The nanobody covered a surface of its target, a DUF493 domain-containing protein from Xanthomonadales, made up of helices, strands and loops, including the C-terminal tail. Hydrophobic and aromatic side chains lay there among charged ones.

Target sequence: MSAETGTDGESAQGLVFPSNHVLIAMGPADDEFRAGLLAALEQAGARRTEAAIDHRYSRTGRYQSVHVEVYVESREELEALYAVIKAHPGVVYRL

Starting nanobody: QVQLQESGGGLVQPGGSLRLSCAASGTYILGKLLGWYRQAPGKERELVASILNEFMINYAESVEGRFTISRDNVKNTLYLQMNSLKPEDTAMYYCRDGMQDSWGQGTQVTVSS

Predicted starting complex, target first:
Amino acid sequence: MSAETGTDGESAQGLVFPSNHVLIAMGPADDEFRAGLLAALEQAGARRTEAAIDHRYSRTGRYQSVHVEVYVESREELEALYAVIKAHPGVVYRL
Amino acid sequence: QVQLQESGGGLVQPGGSLRLSCAASGTYILGKLLGWYRQAPGKERELVASILNEFMINYAESVEGRFTISRDNVKNTLYLQMNSLKPEDTAMYYCRDGMQDSWGQGTQVTVSS
């Protein structure tokens, strides 16, 4: 987030809730992976903000990172959404 | 072009500690899947630890509880804190960006009495 700890609204040591948070997931560089991930998050109750979905491709084009901003009211809610990401087919959690 | 430079390796006694660093240039490391791998002589390269964010950290079973992966976004640097080192941790350690398909030169860690 910021260059130092304890910045307003967000920090490396703790998140402030409620807040907007950018979920990040990495997987195959196809549109179906991205669409399926977004659908899984929606089905799990993710409350997407109006921010545009951002995605970026790996150097060889084999993978993409998908960035989805959501509104969350608690750490437990955020953790549940990351559990959905971790379980989603094709998500690369390990190198 | 993203470049990753490993450092911090060395010779250490069993039970000792080392902190490896991986300095990144050409991009910010925030939001990237980063990891440490190691390769001992005659063995395949294996994942040691990876981090995407505080919610998505993974450790190899053999190092869990002893090693801690972290990053400093200000210094644009990935770290691996290695405690309670054992001879079986002896290896060349590599930093990797999951969006890159190449490896650096690595930093040697040798645990010997």

All structures and mutation effects described here were computed, not measured. Residues are numbered sequentially along each chain, not by an antibody scheme. Each design was built on, and compared with, the best one so far, called the reference.

The first design, F55L in the binder's CDR2, ranked worse than the starting nanobody. F55 had rested against L78, E79 and Y82 of a target helix, whereas the leucine variant could not be placed reliably. A smaller side chain may cover this patch less well, but there were no dependable new contacts to confirm it.

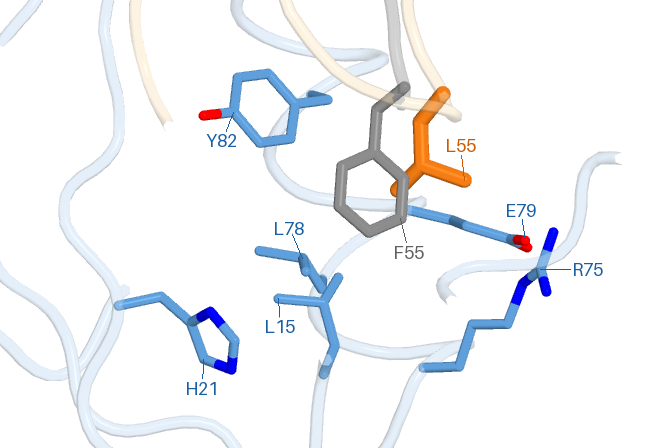
F55L near target L78, E79 and Y82, with the old side chain in gray, the new one in orange and target residues in blue. The close-ups each come from a single predicted structure, whose polar contacts are dashed; the description keeps to bonds found in a majority of the models.

N58Y, also in CDR2, was predicted to be beneficial. The asparagine had touched target Y93; tyrosine kept that contact and also lay against R94 and hydrogen-bonded to it. A long ring with a polar tip probably suits this aromatic and basic pair. This design became the reference.

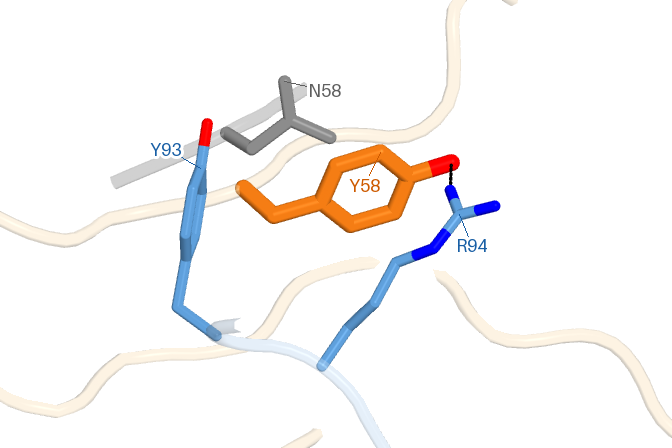
N58Y beside target Y93 and R94.

Combining F55I with D101F in CDR3 gave a large predicted loss. I55 still met target L78, E79 and Y82 but lacked the backbone hydrogen bond that F55 made to K86 in the reference. F101 traded a salt bridge with target R59 for contact with Y63, and binder Y58 lost touch with target Y93. Either mutation could have been responsible.

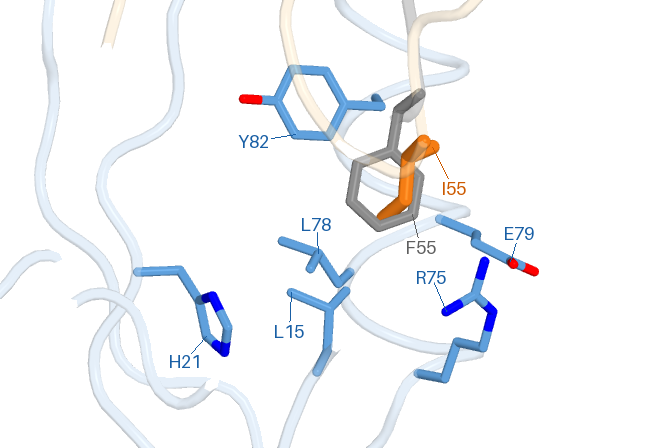
F55I near target L78, E79 and Y82.

I57N in CDR2 was expected to reduce affinity. Both residues only grazed target Y93, yet the binder's pose shifted. The isoleucine may support the loop's shape more than it contacts the target.

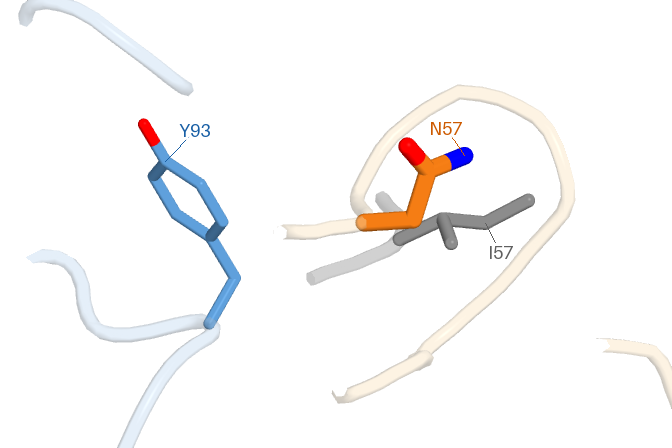
I57N beside target Y93.

With M99I in CDR3, predicted binding was weaker. Isoleucine kept the contacts with target M26 and S58 and added Y63 and L95, but the backbone-to-backbone hydrogen bond with R59 disappeared. Branching close to the main chain may have hindered that pairing, and the extra contacts did not compensate.

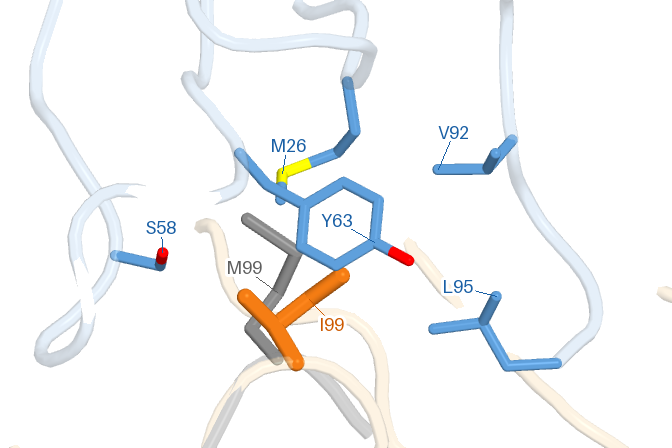
M99I among target M26, S58, Y63 and L95, with the old binder laid onto the new pose.

Y28Q in CDR1 was predicted to be neutral. Tyrosine had only brushed target S2, and glutamine found no lasting partner. The pose moved, but there was apparently little to lose here, and the reference stayed.

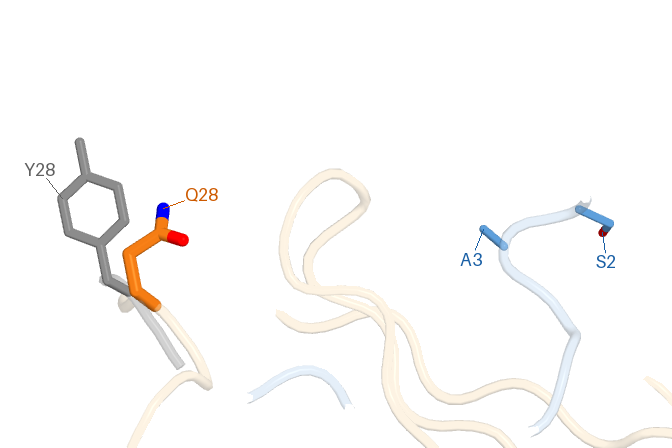
Y28Q near target S2 and A3.

Y28F, at the same position, ranked worse. Phenylalanine likewise made no stable contact, the pose shifted, and binder D101 lost its salt bridge with target R59. The local contacts do not explain why removing a hydroxyl cost more than replacing the ring.

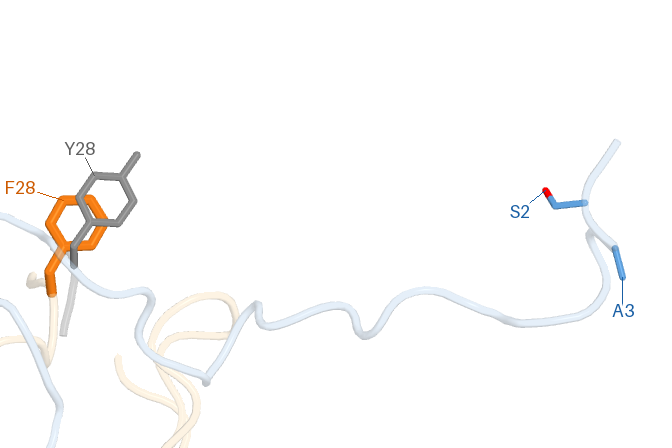
Y28F near target S2 and A3.

Y28S together with F55I was predicted to be deleterious. S28 had no persistent contact, while I55 retained target L78 and Y82 but lost E79 and the hydrogen bond to K86. In the shifted pose, binder L52 left target M26 and binder Y58 left target Y93. The mutations cannot be separated, although every design that replaced F55 with an aliphatic residue had fared worse.

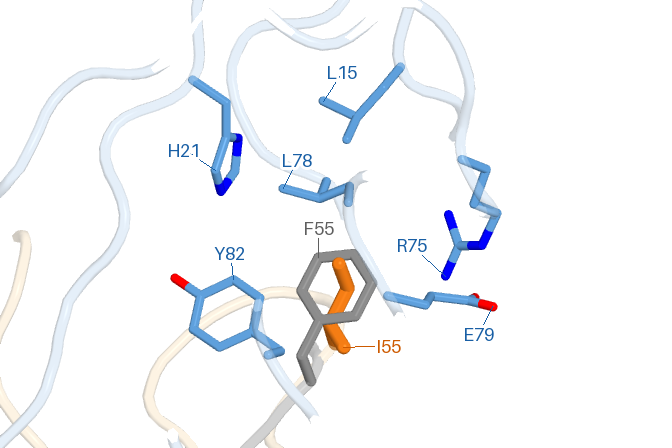
F55I near target L78, E79 and Y82.

Pairing L30S in CDR1 with M56F in CDR2 brought a predicted loss. Serine gave up the leucine's contact with target S2. F56 kept the methionine's partners, target Y82, I85, K86 and Y93, and added V91, but framework Y37 of the binder lost its hydrogen bond to the backbone of target L95. The rigid ring may have displaced the tail, though L30S could also have contributed.

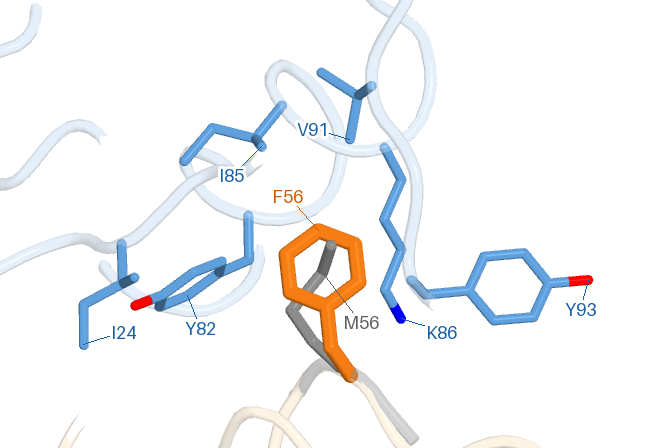
M56F among target Y82, I85, K86, V91 and Y93.

Y58L ranked far worse. Leucine still touched target Y93 and R94 but could not hydrogen-bond to R94. Together with the asparagine result, this suggests that the position needs both reach and a polar group, and that hydrophobic contact alone is insufficient.

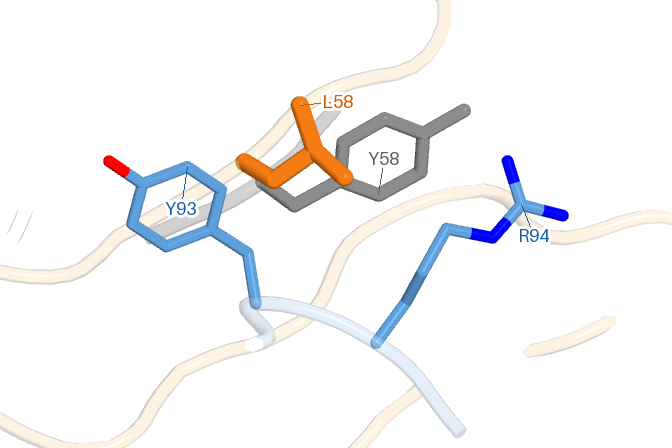
Y58L beside target Y93 and R94.

Y28E with S50V in CDR2 was expected to reduce affinity greatly. E28 found no regular partner. S50 had hydrogen-bonded to the backbone of target Y93, whereas valine merely leaned on that residue. The pose shifted, breaking the bond from binder Y37 to target L95 and the packing of binder Y58 against target R94. Leaving a backbone polar group unpaired is a plausible cause, but S50V was not tested alone.

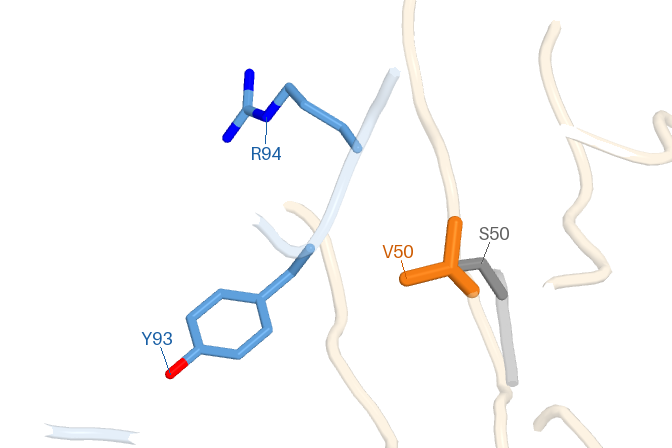
S50V beside target Y93 and R94.

For I57L, predicted binding was weaker. Leucine, like isoleucine, made only marginal contact with target Y93, so the contacts offer no explanation. Since polar and hydrophobic replacements both fell short, isoleucine's branched shape may matter within the binder.

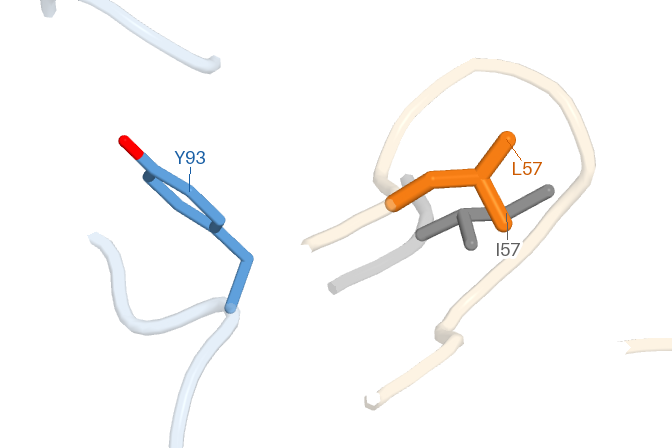
I57L beside target Y93.

L30Y and K32D, both in CDR1, were together expected to enhance affinity. Position 30 exchanged its contact with target S2 for a backbone hydrogen bond to R56. K32 had lacked a stable partner, but D32 formed a salt bridge with the same arginine, which an acid should suit better than a lysine. Binder M99 gained target R56 and S65, while binder L52 lost target M26 and binder D101 lost its salt bridge to target R59. Neither mutation was isolated, and both entered the new reference.

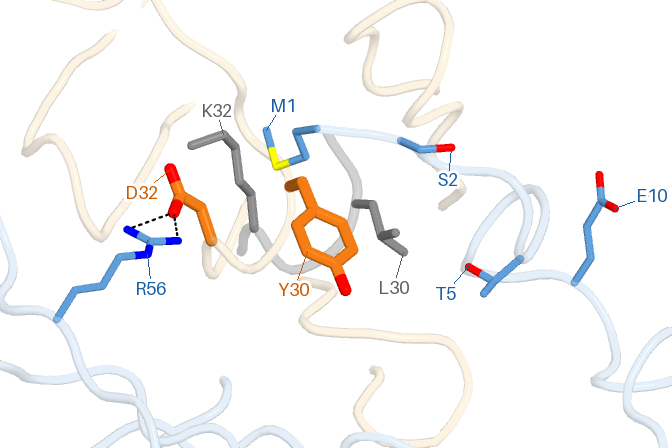
L30Y and K32D with target S2, T5, E10 and R56.

Y30R left the ranking essentially unchanged. Arginine preserved the backbone hydrogen bond to target R56, consistent with a bond that needs no particular ring or charge. Binder N53 stopped packing against target Y82, at no evident cost. The reference kept Y30.

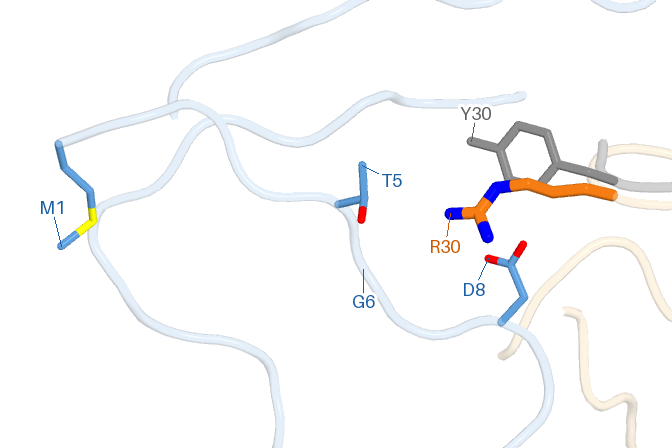
Y30R near target M1, T5, G6 and D8.

Y30S combined with L52Y in CDR2 was predicted to be deleterious. S30 lost the hydrogen bond and only skimmed target R56. L52 had touched target I24 and A25; tyrosine met I24 and M26 and hydrogen-bonded to S65, while binder Q100 gained a backbone hydrogen bond to target R59. Either the small serine or the bulky tyrosine may have outweighed these additions.

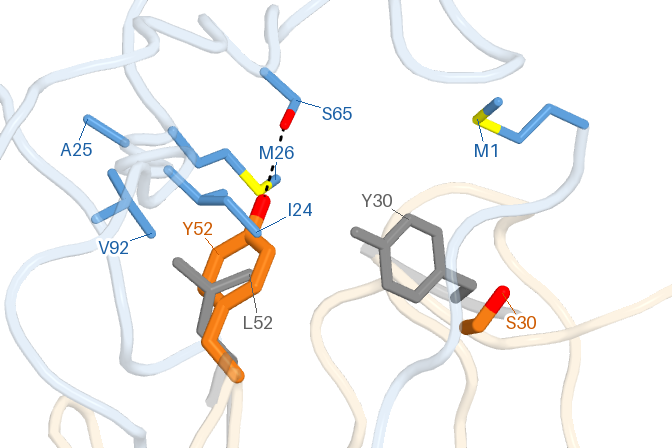
L52Y and Y30S with target M1, I24, A25, M26 and S65.

L52I gave a predicted gain. Isoleucine kept target I24 and exchanged A25 for Y93, suggesting that its branching fitted better between the strand and the tail. Elsewhere, binder V74 reached target T5, and binder N53 no longer packed against target Y82. This design became the reference.

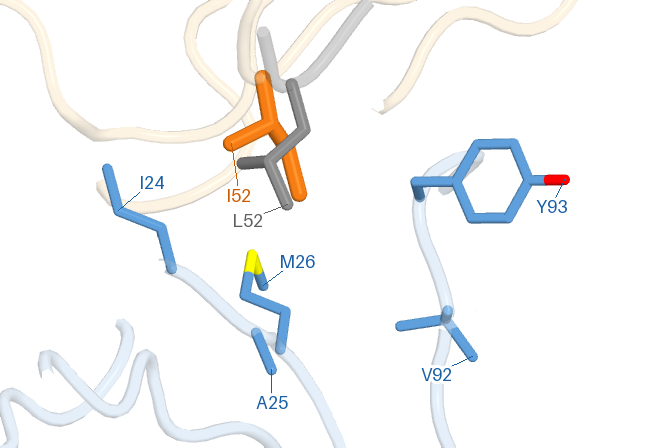
L52I among target I24, A25 and Y93.

Q100E in CDR3 was predicted to be neutral. Glutamine had made a backbone hydrogen bond to target R59; glutamate hardly touched that residue and formed no salt bridge, and binder V74 lost target T5. A nearby opposite charge thus brought no evident benefit, and Q100 was retained.

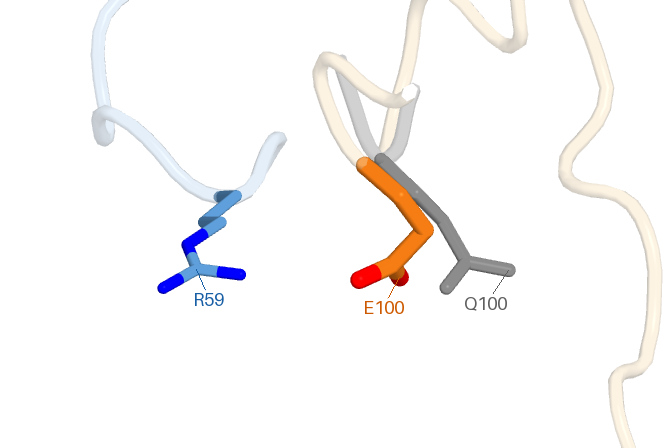
Q100E beside target R59.

The best design carried L30Y, K32D, L52I and N58Y. It ranked far better than the starting nanobody, and its interface was modelled with confidence. Y30 and D32 were not among its final contacts, however, so their link to target R56 remains uncertain.

Final nanobody: QVQLQESGGGLVQPGGSLRLSCAASGTYIYGDLLGWYRQAPGKERELVASIINEFMIYYAESVEGRFTISRDNVKNTLYLQMNSLKPEDTAMYYCRDGMQDSWGQGTQVTVSS

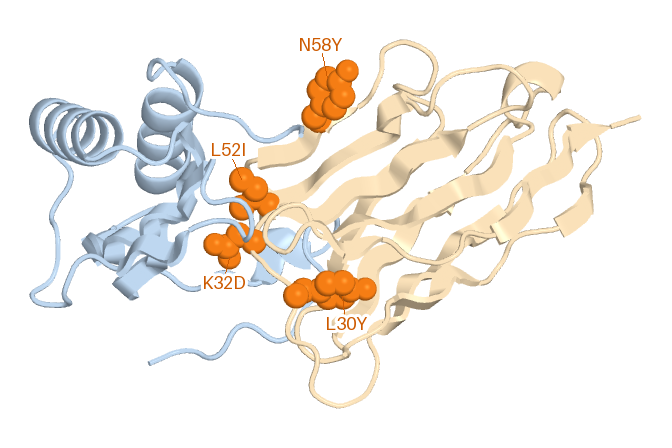
The final complex, with the target in pale blue, the binder in pale orange and side chains that differ from the start as orange spheres.

The predictions favor a binder that grips the target's tail, from Y93 to L95, with both packing and hydrogen bonds. Tyrosine at binder position 58 served target R94, while binder S50 and Y37 paired with the tail's backbone and L33 and L47 added hydrophobic contact. Against the target helix from L78 to K86, the favored binder residues were an aromatic F55 and a flexible M56. Isoleucine was preferred at 52 and 57, and methionine at 99, where the backbone paired with target R59. A large residue at 30 with an acid at 32 was favored as a combination. The predictions argue against aliphatic replacements at 55 or 58, isoleucine at 99 and, less certainly, valine at 50 or aromatic bulk at 52 or 56. Added contacts generally did not pay when existing hydrogen bonds were lost.